Side chains at the interface of a minibinder and a STAS domain protein

The target is a bacterial STAS domain-containing protein, with this sequence: MWESAMIEVHDKGDGVYIIKIVMKEVHTLDVPELKEKLQETIIDKGIKKMVVDLTDVKMITSSGIGIFLNINQSLKSQLRLAAANEEVKKVLDLTKVTSVIKLFKSVDEALTSF

Its partner is a helical minibinder of 74 residues, which starts as: NNVTIAELEAIVEMMFEMAEAGLDDPAIRDEFDENMETVREVLGDEIDFEEIADLVLDGMPYQEEFLRIVRRQQ

Backbone model:
């Protein structure tokens, strides 16, 4: 119910999941709850490879992006970002996160990158 | 350098996230070092880089103090 207010979970088989961030903006105050929800979901679903779908995200802070650095480490670099708008892509590029985590124009491209 | 104050804040905040993620990972350390170089290029003549590096490596309790220093330069 309101738990789906932050993410949608889509099973692609073989431990591969699309996690859509349905929040329009991810602020620093949102980070603890979003991080906990993502970590719980990874464990509950046995996620091995993750595509984070950023289609709906208008803005995200560096601390929000930091969640993905943490998860990428725990998934042994099997996390991909997809479909970031121009504003979010600027922050990812500016902070050098795209040199650590791969960003794709689309979810489909991210899925085929595994 | 065309970096705005908001952009510099985002870079500094990411440096704290990279330090927390683990600077023993070379990929993270390489990008942390590039981010520090950007900070140095913007703030270099007005601020002590050893003090900035020490604050970042000491961790999140000093993040607000670091951002205050950054804002003072504008």
């Amino acid at each position: 119910m309101w738990e789906s207010a932050m993410i949608e979970v889509h099973d692609k088989g073989d431990g591969v999941y699309i996690i859509k961030i349905v929040m329009k903006e991810v602020h620093t105050l949102d980070v603890p709850e979003l991080k906990e929800k993502l970590q719980e979901t990874i464990i509950d679903k046995g996620i091995k490879k993750m595509v984070v779908d950023l289609t709906d995200v208008k803005m995200i802070t560096s601390s929000g992006i930091g969640i993905f650095l943490n998860i990428n480490q725990s998934l042994k670099s099997q996390l991909r970002l997809a479909a970031a708008n121009e504003e979010v892509k600027k922050v990812l590029d500016l902070t050098k996160v795209t040199s650590v985590i791969k960003l794709f124009k689309s979810v489909d491209e991210a899925l085929t990158s595994f | 350098n065309n970096v705005t104050i908001a952009e510099l804040e985002a870079i500094v905040e990411m440096m704290f996230e990279m330090a927390e993620a683990g600077l023993d990972d070379p990929a993270i350390r390489d990008e942390f070092d590039e981010n520090m170089e950007t900070v140095r290029e913007v703030l270099g003549d007005e601020i002590d880089f050893e003090e900035i590096a020490d604050l970042v490596l000491d961790g999140m309790p000093y993040q607000e103090e670091f951002l205050r220093i950054v804002r003072r330069q504008q």

The site on the target is mostly helical. One stretch runs from Ser62 to Gln73 and includes Ile65, Gly66 and Leu69. The other runs from Val91 to Val100 and includes Leu94, Thr95, Val97 and the loop residue Lys96. Every structure and effect on binding described here comes from computation, not experiment. Each variant is compared with its parent, the best design up to that point.

1. With isoleucine in place of the binder's Ala10, predicted affinity rises. In helix 1, this position keeps its backbone hydrogen bond to target Ser62 and now also meets Leu94, although binder Met18 loses touch with target Lys96. The larger hydrocarbon side chain probably helps bury the leucine. This variant becomes the parent.

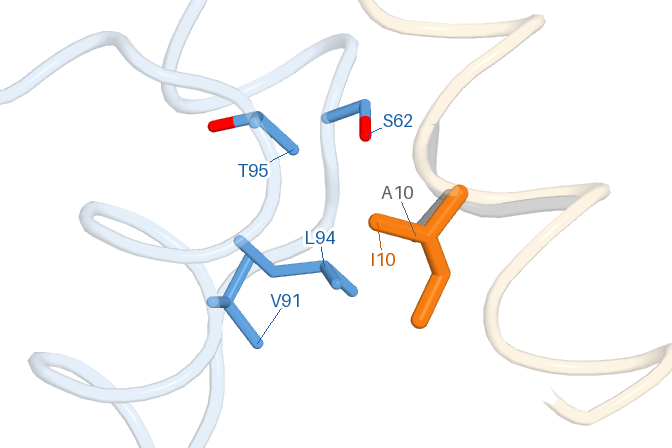
Isoleucine (orange) in place of Ala10 (gray), with target Ser62, Val91, Leu94 and Thr95 in blue. The close-ups each come from a single predicted structure, whose polar contacts are dashed; the discussion ignores those that don't recur across predictions.

2. In the variant with leucine in place of Met14 and tyrosine in place of Asp25, modelled recognition of the target is far poorer. Position 14, in helix 1, gives up target Ile65 and Val97 for Leu69. Loop position 25 trades a hydrogen bond to target Gln73 for bonds to Asn72 and the Leu69 backbone, and lies against Leu69 and Val100. The binder shifts, and helix 2 loses contacts. Either mutation could be responsible, and neither is kept.

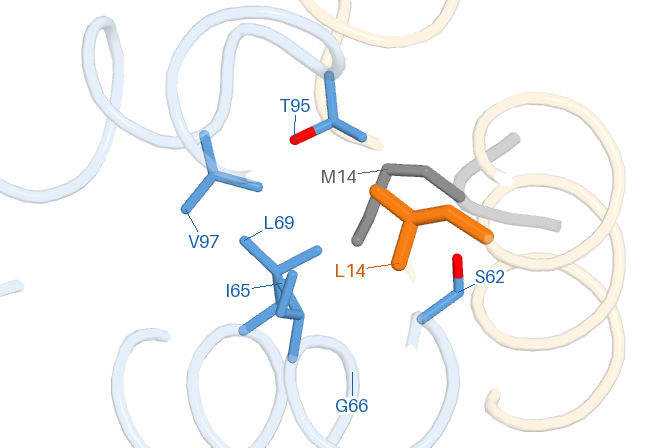
Leucine in place of Met14, near target Ser62, Ile65, Leu69, Thr95 and Val97.

3. Carrying glutamine in place of Glu13 and lysine in place of Ile28, the binder is predicted to interact far more weakly than its parent. No reliable placement on the target emerges. In the parent, Glu13 of helix 1 only grazes target Ser62, while Ile28 of helix 2 rests against target Gln73. A charge may be unwelcome at that packed position, but the mutations are not tested separately. The parent stands.

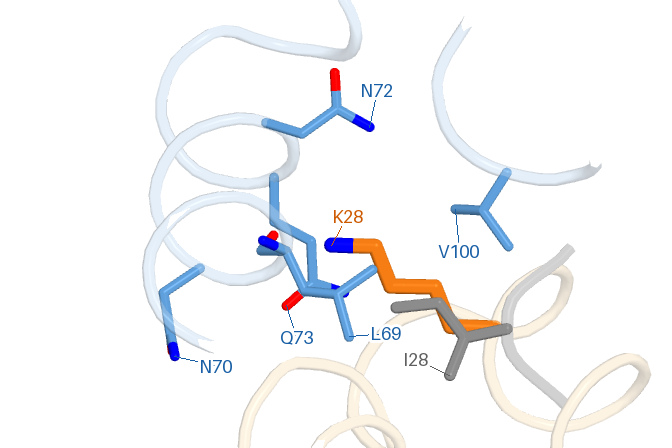
Lysine in place of Ile28, overlaid on the parent's pose beside target Leu69, Gln73 and Val100.

4. If phenylalanine is put in place of Glu17, binding is expected to be poorer. This helix 1 position still lies against target Ser63 and Gly66 and adds Ser62, while binder Met18 regains target Lys96. A rigid, nonpolar ring may suit the serine hydroxyls less well than a flexible glutamate does, despite the added contact. Glu17 stays.

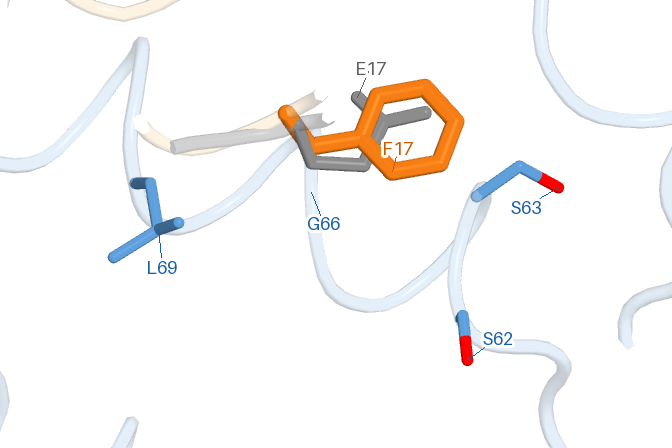
Phenylalanine in place of Glu17, with target Ser62, Ser63, Gly66 and Leu69.

5. As a result of alanine in place of Glu31, computed affinity improves. The glutamate, in helix 2, touches target Lys96, Ser99 and Val100, whereas alanine reaches only Lys96. Binder Asn35 also settles against target Thr95. Removing the carboxylate plausibly avoids the cost of stripping water from a charge beside a valine. The mutation joins Ile10 in the new parent.

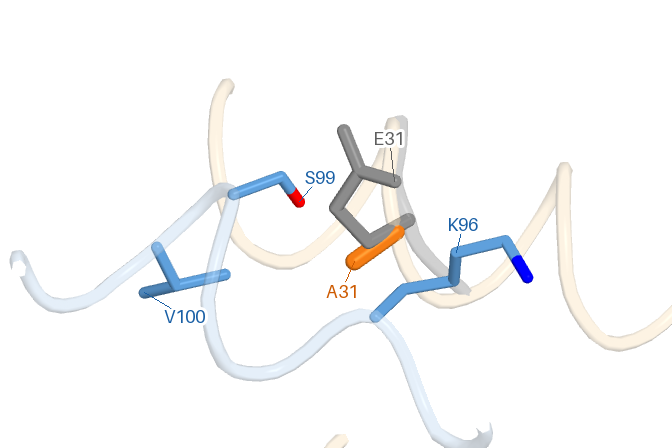
Alanine in place of Glu31, with target Lys96, Ser99 and Val100.

6. In the variant with tyrosine in place of the binder's own Gln73, predicted recognition is essentially unchanged. Neither side chain at this loop position near the chain's end makes lasting contact with the target, so the ring presumably has nothing to add. It is not retained.

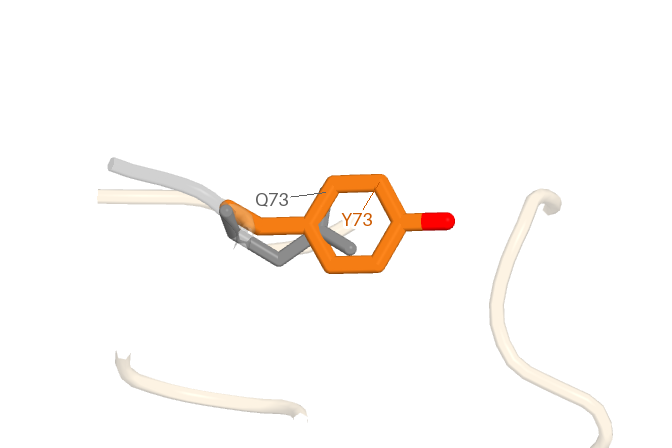
Tyrosine in place of binder Gln73, with no target residue close enough to draw.

7. Carrying asparagine in place of Asp30, the binder forms a modelled interaction that about matches the parent's. This helix 2 position does not steadily engage the target in either form, and its charge seems to matter little. The parent keeps Asp30.

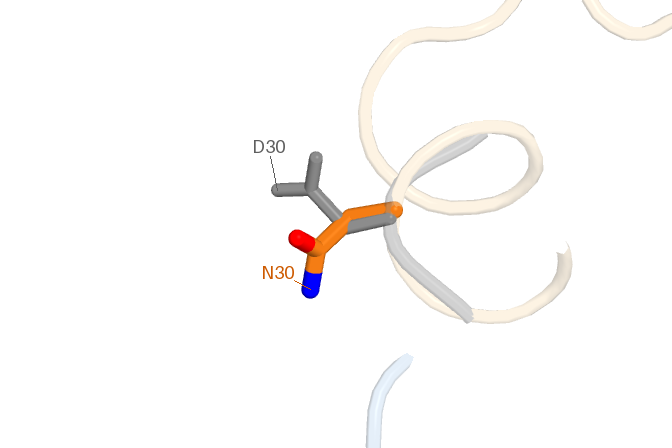
Asparagine in place of Asp30, with no target residue near enough to show.

8. If tryptophan is put in place of Ile11 and lysine in place of Gly22, binding is expected to be far poorer. The variant cannot be positioned with confidence. In the parent, Ile11 of helix 1 sits against target Leu94, and loop residue Gly22 just brushes target Gln73. The bulky indole may not fit, or the loop may need glycine's flexibility. Both mutations are dropped.

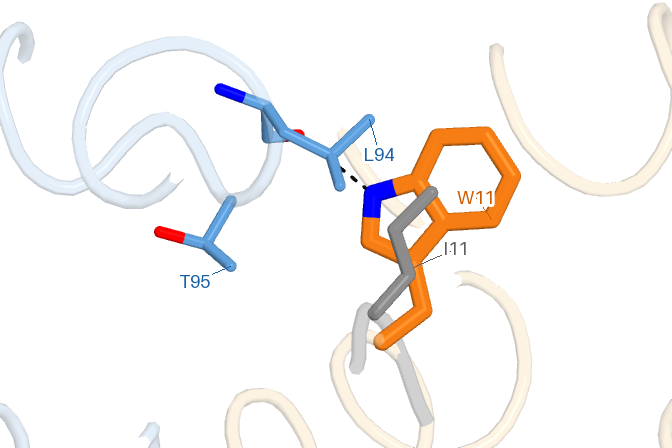
Tryptophan in place of Ile11, with target Leu94 and Thr95.

9. With tyrosine in place of Ile11 and histidine in place of Glu13, predicted affinity falls sharply. The tyrosine keeps target Leu94 and adds Thr95, histidine only skims Ser62 as glutamate does, and binder Asp25 gains packing against target Gln73. However, binder Glu7 leaves Leu94, and Ile10 loses its backbone bond to Ser62. An aromatic ring at position 11 may disturb how helix 1 sits, although histidine could contribute. The parent is unchanged.

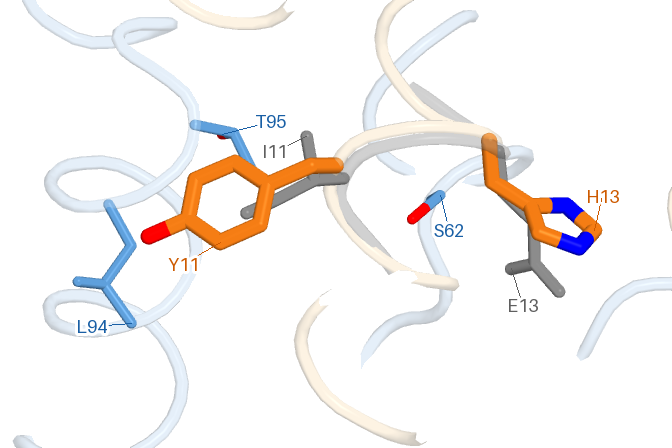
Tyrosine in place of Ile11 and histidine in place of Glu13, with target Ser62, Leu94 and Thr95.

10. In the variant with proline in place of Met14 and glutamine in place of Glu20, computed recognition is much poorer. Proline keeps target Ser62 and Thr95 but misses Ile65 and Val97, while position 20, also in helix 1, stays at the fringe of target Asn70. Neighbouring contacts rearrange: target Ser62 bonds to binder Glu13 instead of the Ile10 backbone, and binder Glu17 exchanges target Ser63 for Leu69. Proline is short and disrupts helical hydrogen bonding, making it the likelier cause, though it is not tested alone. Neither mutation is kept.

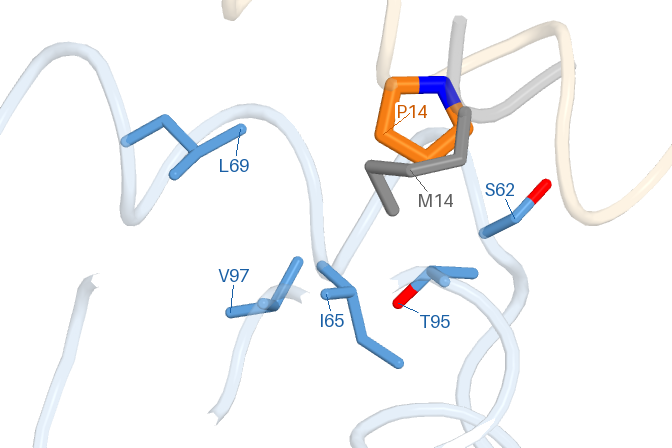
Proline in place of Met14, with target Ser62, Ile65, Leu69, Thr95 and Val97.

11. Carrying threonine in place of Glu7, the binder has a far weaker predicted interaction, with no dependable bound arrangement. The parent's glutamate, early in helix 1, leans on target Leu94, probably through its methylene groups. Threonine is shorter and branches next to the backbone, so it may both fall short of the leucine and weaken the helix. Glu7 remains.

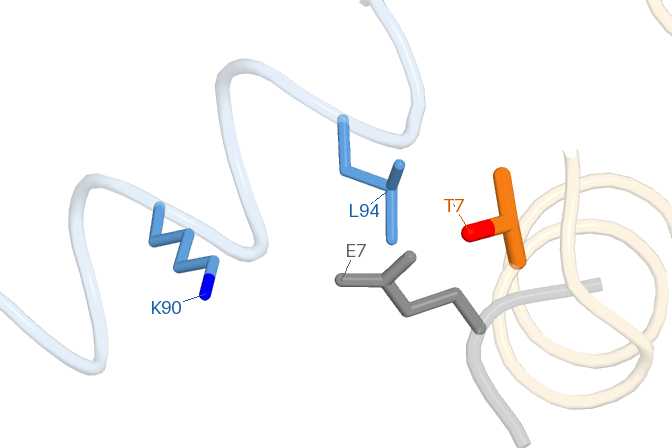
Threonine in place of Glu7, overlaid on the parent's pose beside target Lys90 and Leu94.

12. If glutamine is put in place of Glu13 and tyrosine in place of Met14, binding is expected to be comparable. Position 13 remains marginal. Tyrosine preserves methionine's contacts with target Ser62, Ile65, Thr95 and Val97 and adds Val91, though the binder's Ile10 backbone bond is lost. Unlike leucine and proline, it still reaches Ile65 and Val97, which may be why it is tolerated. The tolerance of Gln13 here also points toward Lys28 as the problem in variant 3. The parent stays.

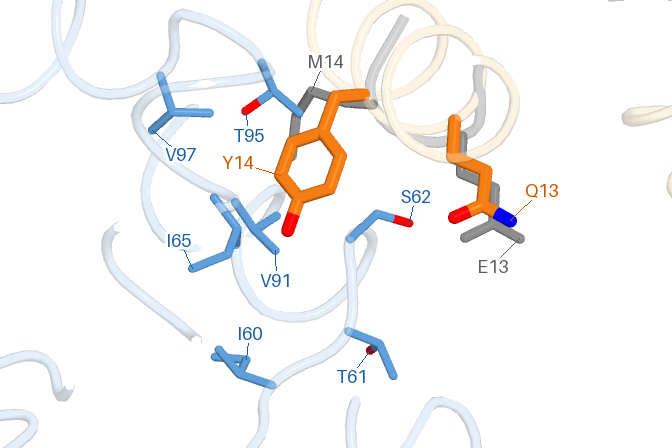
Tyrosine in place of Met14 and glutamine in place of Glu13, with target Ser62, Ile65, Val91, Thr95 and Val97.

13. With leucine in place of Met15 and tyrosine in place of Met18, predicted affinity is neither gained nor lost. Both lie in helix 1, where position 15 has no persistent target contact before or after. Met18 touches target Val97, whereas tyrosine meets Leu69 and hydrogen bonds to the backbones of Thr95 and Val97. Those bonds may only repay the cost of displacing water. The pair is not carried forward.

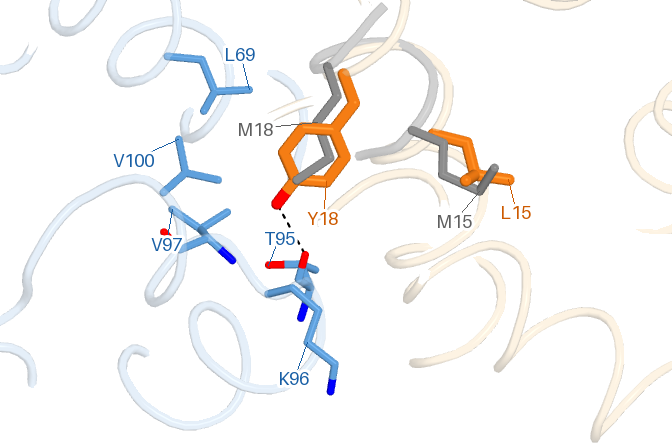
Tyrosine in place of Met18 and leucine in place of Met15, with target Leu69, Thr95 and Val97.

14. In the variant with glutamate in place of Asp24, modelled recognition is about the same. The mutation lengthens a loop side chain while preserving its charge, and neither form holds on to the target. The parent is retained.

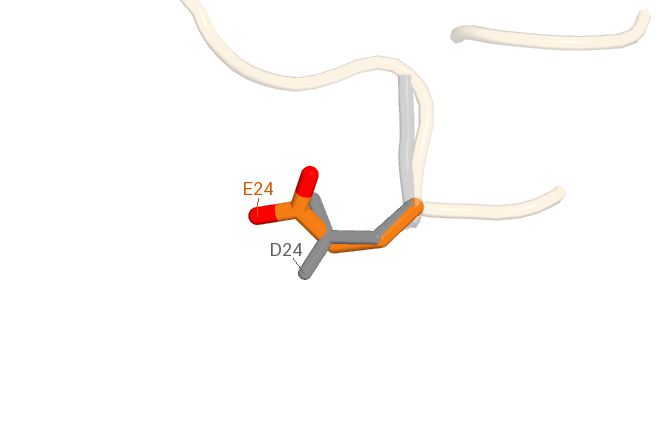
Glutamate in place of Asp24, with no target residue within drawing range.

15. Carrying glutamate in place of Asp24 and alanine in place of Phe66, the binder is predicted to interact more strongly than its parent. Since Glu24 alone is neutral, the gain appears to need Ala66, in helix 4, by itself or in combination. Neither position engages the target before or after, and binder Asn35 loses its packing against target Thr95, so the contacts do not explain the result. Both mutations enter the parent.

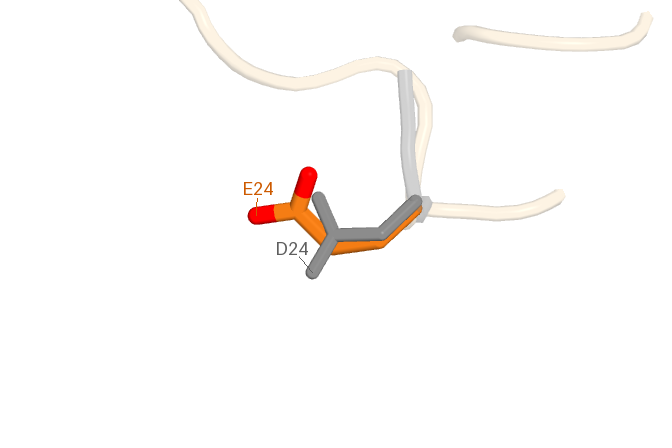
Glutamate in place of Asp24, shown without target residues because none is nearby.

16. If asparagine is put in place of Asp30 in this parent, binding is again expected to be comparable. Position 30 still has no stable partner on the target, while binder Asn35 moves its packing from target Lys96 to Thr95. The mutation is left out.

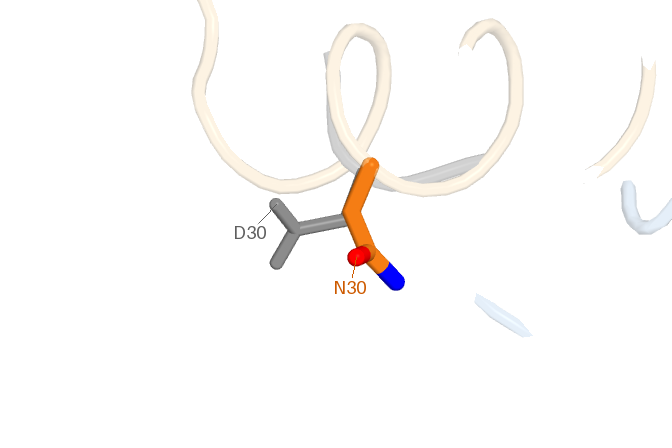
Asparagine in place of Asp30, with no target residue close enough to appear.

The best design overall is variant 15, which carries Ile10, Glu24, Ala31 and Ala66. Its predicted binding is far better than that of the start, and its interface is modelled with confidence. Its sequence is: NNVTIAELEIIVEMMFEMAEAGLEDPAIRDAFDENMETVREVLGDEIDFEEIADLVLDGMPYQEEALRIVRRQQ

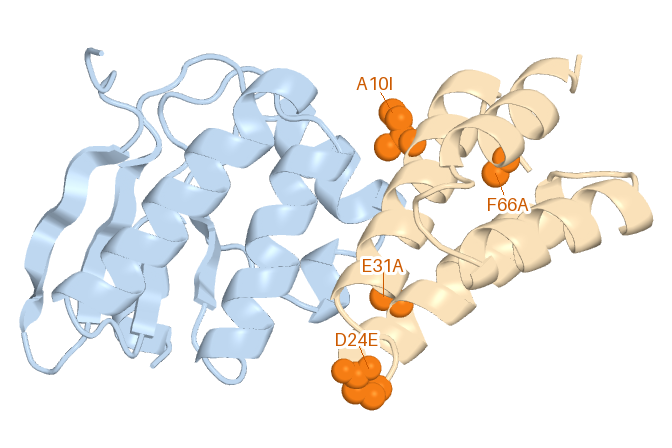
The final complex, with the target pale blue, the binder pale orange and side chains that differ from the start as orange spheres.

The predictions favor a binder whose helix 1 covers target Leu94 with Glu7, Ile10 and Ile11, a long side chain followed by branched aliphatic ones. Position 14 appears to need the reach of methionine or tyrosine to span target Ser62, Ile65, Thr95 and Val97, with binder Met18 alongside on Val97. Over target Ser63 and Gly66, position 17 does better with glutamate than with phenylalanine.

In helix 2, the favored arrangement puts nonpolar Ile28 against target Gln73 and Val100, with binder Ala27 also on Val100. A small alanine at position 31 joins Glu34 and Asn35 around target Lys96, and Asn35 hydrogen bonds to the target's Thr95 backbone. The predictions argue against threonine at position 7. Less certainly, because these mutations come in pairs, they also discourage large aromatics at 11, leucine or proline at 14, and lysine at 28. Extra contacts alone do not ensure better predicted binding to this target.